Side-chain swaps in a minibinder for UPF0125 protein DD979_07545

The starting design is a 76-residue minibinder that lays its third helix across the strands of its target, UPF0125 protein DD979_07545.

Target: MTPVLVEVAYALAEKQRIYLLEVEPGTTAREAAMRAPIQGDFPHVDVAGSDLGVFGKAVRDDHILREGDRVEIYRALIADPKQVRKQRAAAGKPKKRVKRSR

Starting design: SNEDKYPLKVTFEGETYYITNIEKFEELVKKWLSSDDRKERRRIAEEYGLPDEVVVLFYLIMLYLGIGNITPKELQ

The two are predicted to dock like this:
Amino acid sequence: MTPVLVEVAYALAEKQRIYLLEVEPGTTAREAAMRAPIQGDFPHVDVAGSDLGVFGKAVRDDHILREGDRVEIYRALIADPKQVRKQRAAAGKPKKRVKRSR
Amino acid sequence: SNEDKYPLKVTFEGETYYITNIEKFEELVKKWLSSDDRKERRRIAEEYGLPDEVVVLFYLIMLYLGIGNITPKELQ
């Protein structure tokens, strides 16, 4: 039995994680999203209620994962409209910074 | 400082990445989203100087914040 290596990604403006998982062949996008240890890093996220995607395209919960797929967890239920507006205003000032990573 | 207030910052594998040109990144993401090929997506990300993992993390942040004109049709 050869495990399938997949990733699960979740990101907020202040914290981002990609989880690498070994899953059984036939594992679905929803099963992988629920298995990732997201609550340890993001205690308030409702993963069960979140939309999922793979490579930027929404997928159904029963989408069968292939080797190297990355499940993306969309639409966090903890989003606050006032918080989004505040963060968007801050994002409008990036032009004094050049990329420093090499 | 202004660096501390940039909301589009990602740390991945001990490296920190910033977006300094939102419009250029939006163009990258649209090209990146148009491909279903994993090697092509990685190549497109590298063209911008980013790991593919960093591109997906920035993309998710932008969707969450509603920044940019990059929301997939399926999620609108």

Residues belong to the binder unless called the target's. On helix 3, Leu57, Leu60 and Ile61 cover a patch around the target's Ala11, Gln16 and Ile18, while Asp52 and Glu53 form salt bridges with target Arg70. Helices 1 and 2 and two binder loops meet the target's Phe55 to Ala58 loop. Every structure and binding effect here is computed, not measured.

What does p.Phe12Met/p.Asp36Lys/p.Glu53Asp do to the starting design?

Prediction: Stability is expected to stay about the same, so the start remains the running best. Loop residue 36 loses its salt bridge to target Lys57, and the pose shifts. Asp53 still pairs with target Arg70, and Met12 in strand 1 only grazes target Ile18, as phenylalanine does. The lost bridge seems dispensable here.

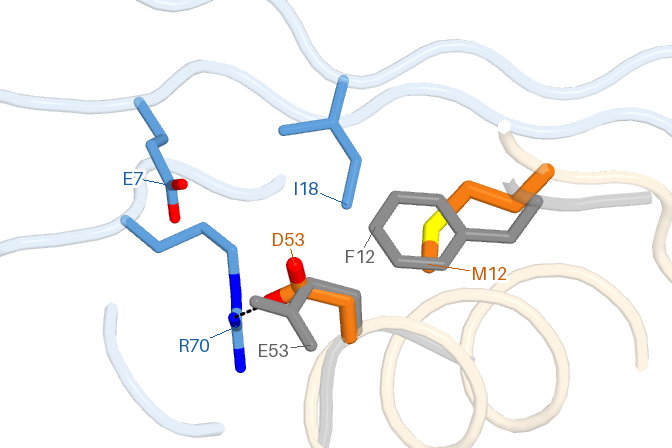
Swaps p.Glu53Asp/p.Phe12Met, with the old binder laid onto the new pose, show old side chains in gray, new ones in orange and target Glu7, Ile18 and Arg70 in blue. Each close-up shows one of several predicted models, with close polar atoms joined by dashes; the text counts only contacts that most of the models share.

How does p.Lys5Met/p.Lys9Leu/p.Tyr59His fare?

Prediction: It is predicted to destabilize the complex. Tyr59 on helix 3 rests against target Gly56, which the smaller, more polar histidine hardly reaches. Position 9 stays marginal, and Met5 meets target Gln87 in a shifted pose. Poorer cover of the glycine may outweigh the added contacts.

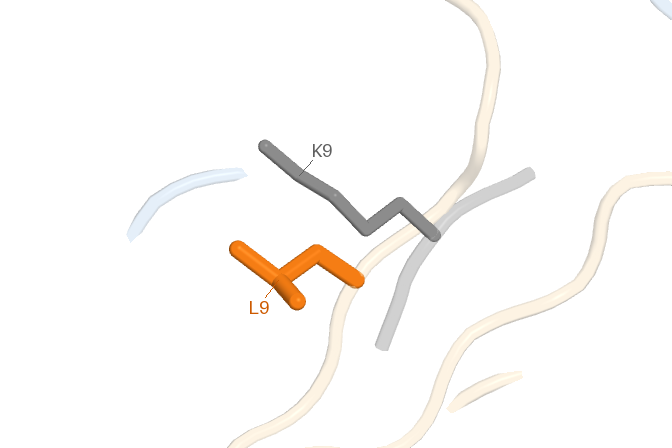
Swap p.Lys9Leu has no target residue close enough to draw.

What follows from p.Ile19Leu/p.Asp52Gly?

Prediction: The modelled complex is destabilized. Position 19 in strand 2 stays off the interface, but Gly52 gives up the salt bridge to target Arg70 and may loosen helix 3. A new hydrogen bond from Tyr59 to the target's Gly56 backbone apparently cannot compensate.

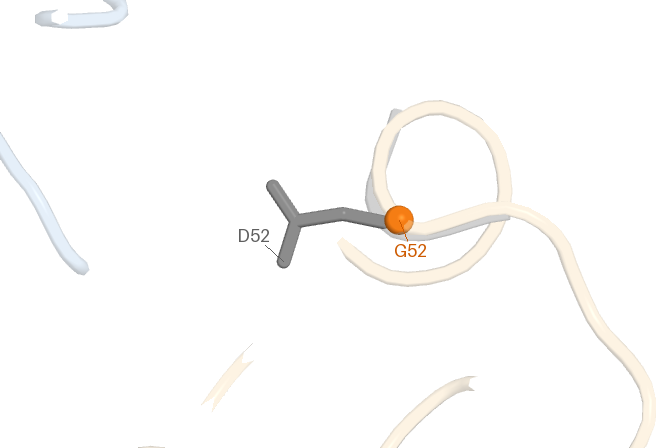
Swap p.Asp52Gly appears with the old binder laid onto the new pose and no target residue in drawing range.

Does p.Thr20Asn make a difference?

Prediction: Computed stability is essentially unchanged, and the swap is not kept. Although the pose shifts, neither polar side chain at this loop position makes lasting contact with the target.

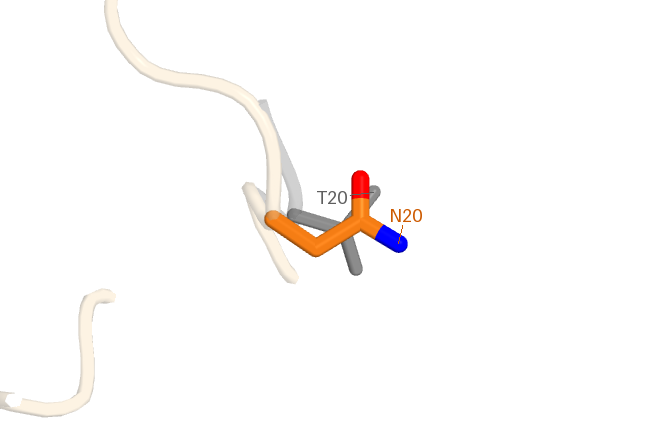
Swap p.Thr20Asn is shown with the old binder overlaid on the new pose and no target residue near enough to include.

What is the effect of p.Tyr64Arg/p.Glu74Lys?

Prediction: The pair is predicted to be neutral, leaving the running best in place. Arg64 on helix 3 replaces glancing contacts with hydrogen bonds to the target's Tyr10 and Ala11 backbone, but sits beside positively charged target Arg75. Loop residue 74 loses most of its contact with target Ala58. Gains and costs may cancel.

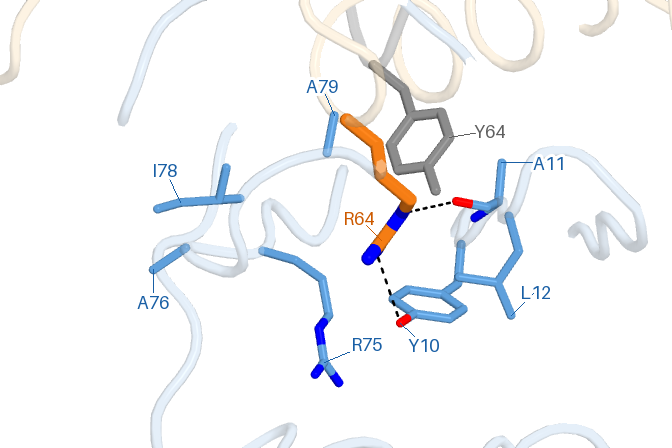
Swap p.Tyr64Arg is drawn with target Tyr10, Ala11, Leu12, Arg75, Ala76, Ile78 and Ala79.

How does the complex respond to p.Val56Thr/p.Tyr59Phe, both on helix 3?

Prediction: This design is predicted to stabilize it and becomes the running best. Threonine, similar in shape to valine, keeps the packing against target Arg70 and Glu72 while adding a hydrogen bond to that arginine. Phe59 still covers target Gly56, and the adjusted pose brings Trp32 onto target Phe55. The added hydroxyl plausibly suits this charged patch, though either swap could contribute.

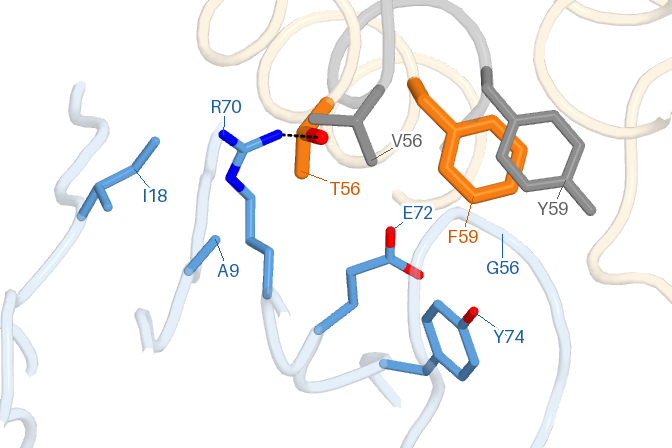
Swaps p.Val56Thr/p.Tyr59Phe appear with target Ala9, Ile18, Gly56, Arg70, Glu72 and Tyr74.

What happens with p.Arg38Met/p.Leu57Ala/p.Lys73Arg?

Prediction: Strong destabilization is predicted, and the binder cannot be placed reliably. In the running best, Arg38 touches target Gly68, Leu57 lies against target Gln16 and Ile18, and Lys73 makes backbone hydrogen bonds with target Gly56 and Ala58. Trimming the leucine could hollow out the interface, but no single swap can be blamed.

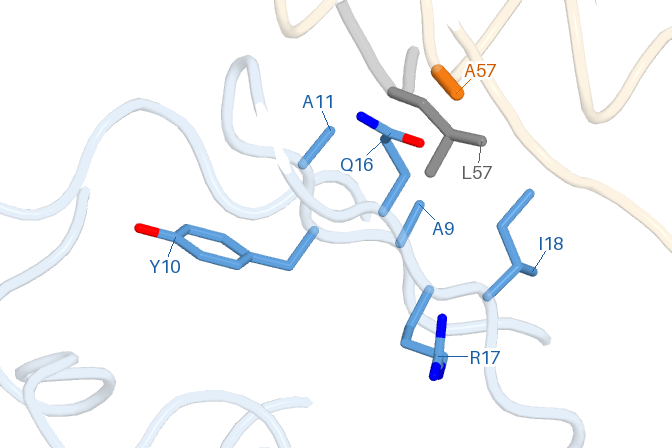
Swap p.Leu57Ala is shown with target Ala9, Tyr10, Ala11, Gln16, Arg17 and Ile18.

Where does p.Tyr64Ala/p.Leu65Asp/p.Thr71Lys lead?

Prediction: These swaps stabilize the modelled complex and are carried forward. On helix 3, Tyr64 and Leu65 touch target Leu12 and Ala13, respectively. Their replacements both engage target Arg75, alanine by packing and aspartate through a salt bridge. Loop residue 71 stays clear. Matching the arginine's charge, with less bulk alongside, is a likely explanation.

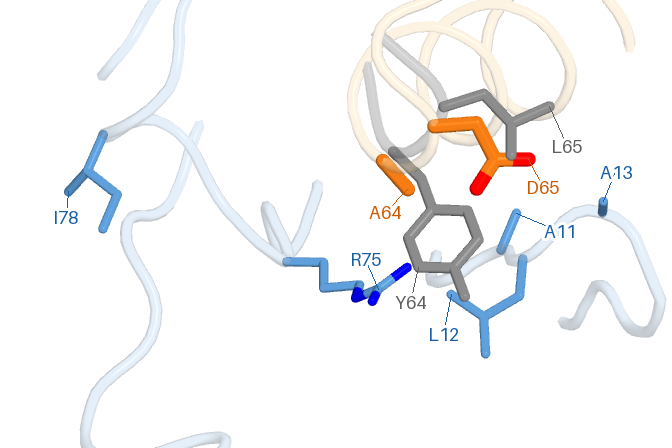
Swaps p.Tyr64Ala/p.Leu65Asp are drawn with target Ala11, Leu12, Ala13, Arg75 and Ile78.

What comes of p.Trp32Ala/p.Thr56Gln/p.Leu63Trp?

Prediction: The trio is expected to destabilize the complex. Ala32 on helix 1 loses tryptophan's contact with target Phe55, and Gln56 hydrogen bonds to target Glu72 instead of Arg70. Trp63 keeps contact with target Tyr74 and adds target Leu77, apparently too little to offset the other changes.

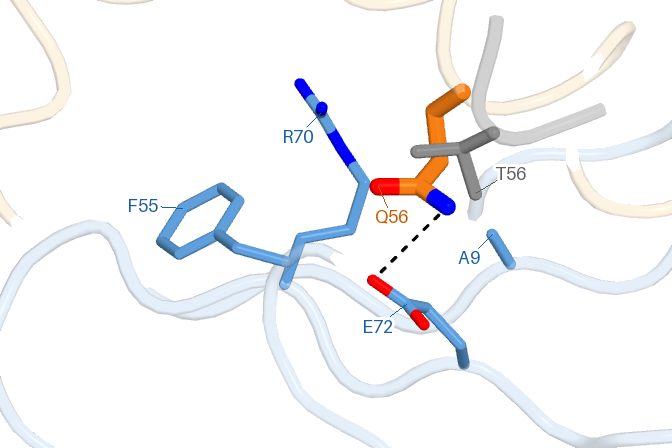
Swap p.Thr56Gln appears with target Ala9, Phe55, Arg70 and Glu72.

How does p.Phe25Leu/p.Glu74Gly compare with the running best?

Prediction: It is predicted to stabilize the complex and takes over as the running best. Position 25 on helix 1 stays off the target, and Gly74 merely brushes target Ala58, so their own contacts explain little. The benefit may be indirect, as Phe12 now settles against target Ile18 and Phe59 against target Tyr74.

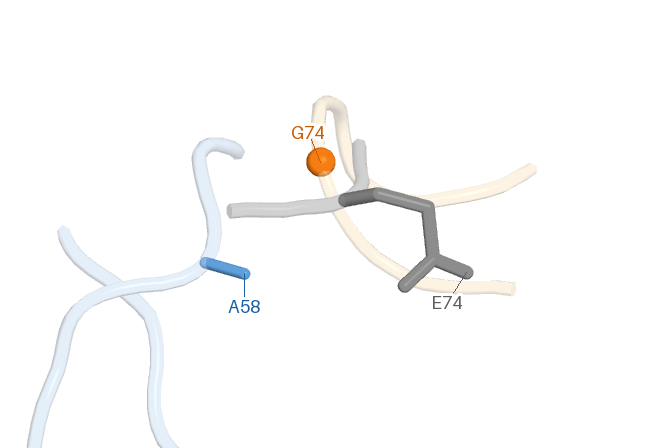
Swap p.Glu74Gly is shown beside target Ala58.

What does p.Asp52Trp/p.Leu60Val/p.Lys73Phe do?

Prediction: It destabilizes the computed complex. Trp52 leans on target Phe55 and Arg70 but cannot form aspartate's salt bridge. The shorter Val60 keeps target Tyr10 and Ala11 while losing target Ala9 and Tyr74. Phe73 preserves the backbone hydrogen bonds, making the first two swaps the likelier causes.

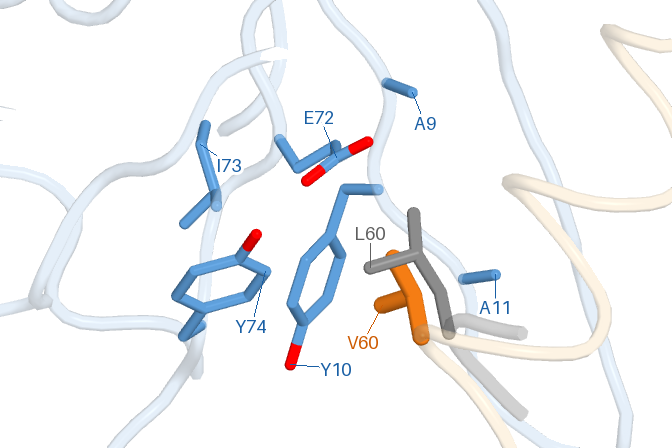
Swap p.Leu60Val is drawn with target Ala9, Tyr10, Ala11, Glu72, Ile73 and Tyr74.

What about p.Arg38Tyr/p.Arg41Trp, both on helix 2?

Prediction: The pair is predicted to destabilize the complex severely, leaving no trustworthy pose. In the running best, both arginines rest on target Phe55. Arg41 also hydrogen bonds to its backbone, while Arg38 bonds to the target's Glu67 backbone and pairs with target Asp69. Two rigid rings may not fit where these flexible chains do.

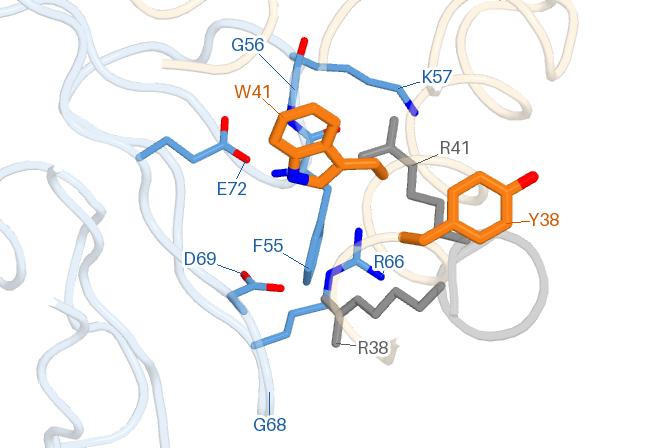
Swaps p.Arg41Trp/p.Arg38Tyr, laid onto the earlier design's pose, appear with target Phe55, Gly56, Lys57, Arg66, Gly68, Asp69 and Glu72.

How does p.Asn21Ser/p.Thr56Val/p.Phe59Tyr turn out?

Prediction: Destabilization is expected. Val56 cannot hydrogen bond to target Arg70, and Tyr59 keeps target Gly56 but loses target Tyr74. Loop residue 21 has no lasting contact either way, so the result supports Thr56 and Phe59 as a pair without separating them.

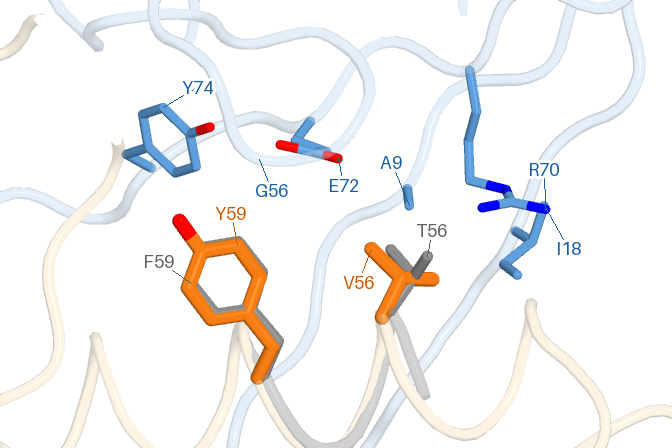
Swaps p.Thr56Val/p.Phe59Tyr are shown with target Ala9, Ile18, Gly56, Arg70, Glu72 and Tyr74.

What is the effect of p.Arg38Gln?

Prediction: This swap alone is predicted to stabilize the complex, and it joins the running best. Glutamine stays against target Phe55 but gives up arginine's links to target Glu67, Gly68 and Asp69. Meanwhile Trp32 regains target Phe55, a contact lost earlier, and Phe59 reaches target Glu72. Closer packing nearby may be worth more than the salt bridge.

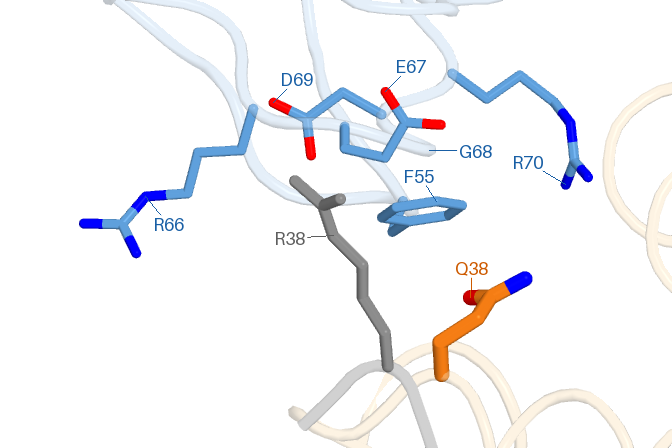
Swap p.Arg38Gln is drawn with target Phe55 and Arg66 through Arg70.

How does the complex take p.Val10Asn/p.Lys73Tyr?

Prediction: The design is computed to destabilize it. Asn10 in strand 1 still touches target Gln16, and Tyr73 retains lysine's contacts, but Ile61 comes away from target Ala11 and Leu12. A polar residue at 10 might unsettle this hydrophobic packing, though the direct contacts reveal no cause.

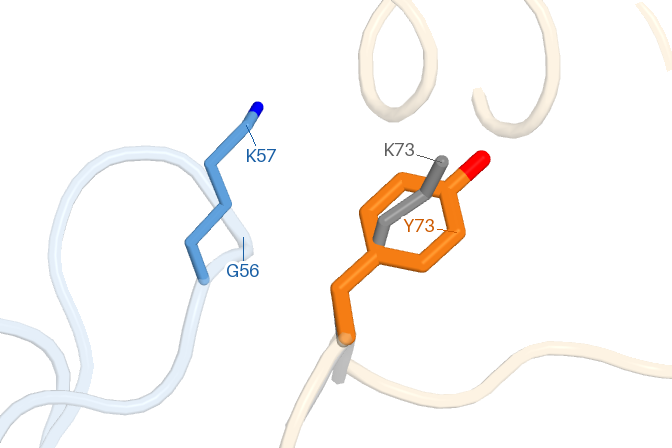
Swap p.Lys73Tyr appears with target Gly56 and Lys57.

What follows from p.Lys9Gln/p.Arg41Phe?

Prediction: These swaps are predicted to destabilize the complex. Position 9 remains peripheral. In a shifted pose, Phe41 still meets target Phe55 and removes a positive charge near target Lys57. That looks harmless, so the contacts leave the result unexplained.

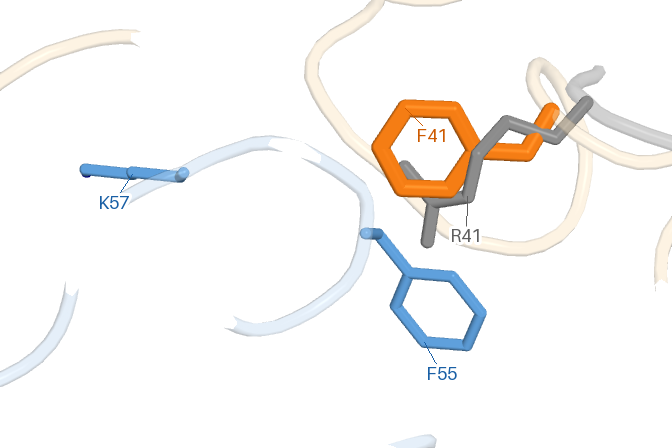
Swap p.Arg41Phe is shown with target Phe55 and Lys57.

What happens with p.Thr56Val/p.Ala64Tyr?

Prediction: The modelled complex is destabilized. Tyr64 reaches target Leu12, Arg75 and Gln87, whereas alanine only skims the surface. However, the pose moves, and target Arg70 loses both its hydrogen bond from position 56 and its salt bridge with Glu53. Those losses probably outweigh the extra packing.

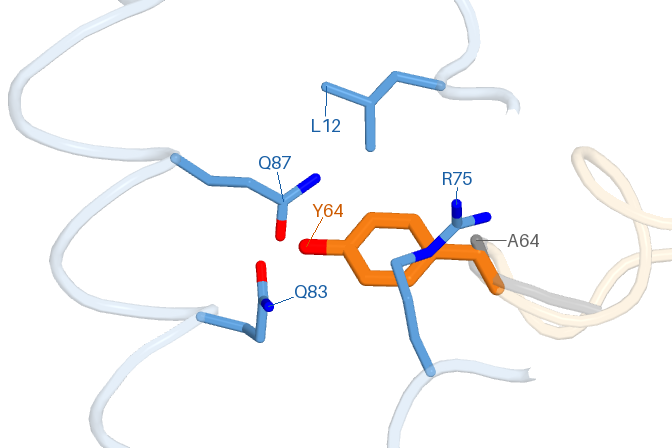
Swap p.Ala64Tyr, with the old binder laid onto the new pose, appears with target Leu12, Arg75, Gln83 and Gln87.

How does p.Thr11Glu/p.Gln38Thr fare?

Prediction: It is expected to destabilize the complex. Glu11 in strand 1 keeps the backbone hydrogen bond to target Gln16, but Thr38 scarcely reaches target Phe55, and Phe59 loses target Glu72. Threonine may be too short to do glutamine's job.

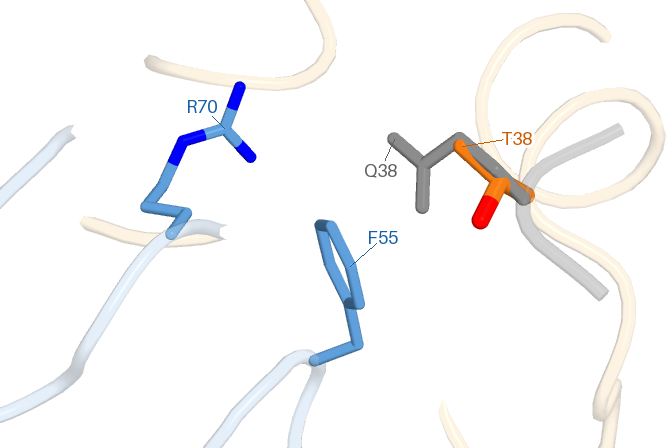
Swap p.Gln38Thr is drawn with target Phe55 and Arg70.

The best design overall carries p.Phe25Leu/p.Arg38Gln/p.Val56Thr/p.Tyr59Phe/p.Tyr64Ala/p.Leu65Asp/p.Thr71Lys/p.Glu74Gly. Together these swaps are predicted to stabilize the complex greatly relative to the start, with a confidently modelled interface.

Final design: SNEDKYPLKVTFEGETYYITNIEKLEELVKKWLSSDDQKERRRIAEEYGLPDEVVTLFFLIMLADGIGNIKPKGLQ

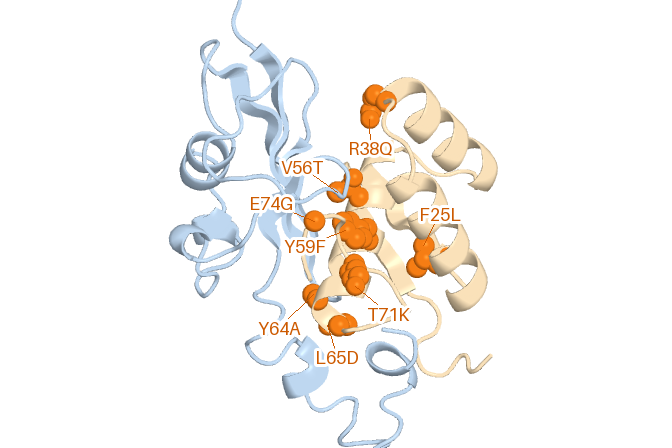
The whole final complex shows the target in pale blue, the binder in pale orange and side chains that differ from the start as orange spheres.

Against this target, the predictions favor a helix with a hydrophobic patch and a polar end. Leu57, Leu60 and Ile61 cover the target's strands, and Phe59 spans target Gly56, Glu72 and Tyr74. Acids at 52 and 53 and a small hydroxyl side chain at 56 surround target Arg70. Alanine at 64 with aspartate at 65 is also favored, although their contacts with target Arg75 are not among those of the final interface.

Around target Phe55, the predictions favor tryptophan at 32, arginine at 41 and neutral glutamine at 38, the only gain traced to a single swap. Positions 11 and 73 supply backbone hydrogen bonds, but keeping those does not make every side chain safe. The cautions all come from combined swaps: the predictions argue against shortening Leu57 or Leu60, removing the acid at 52, replacing Thr56, or putting aromatic rings at 38 and 41.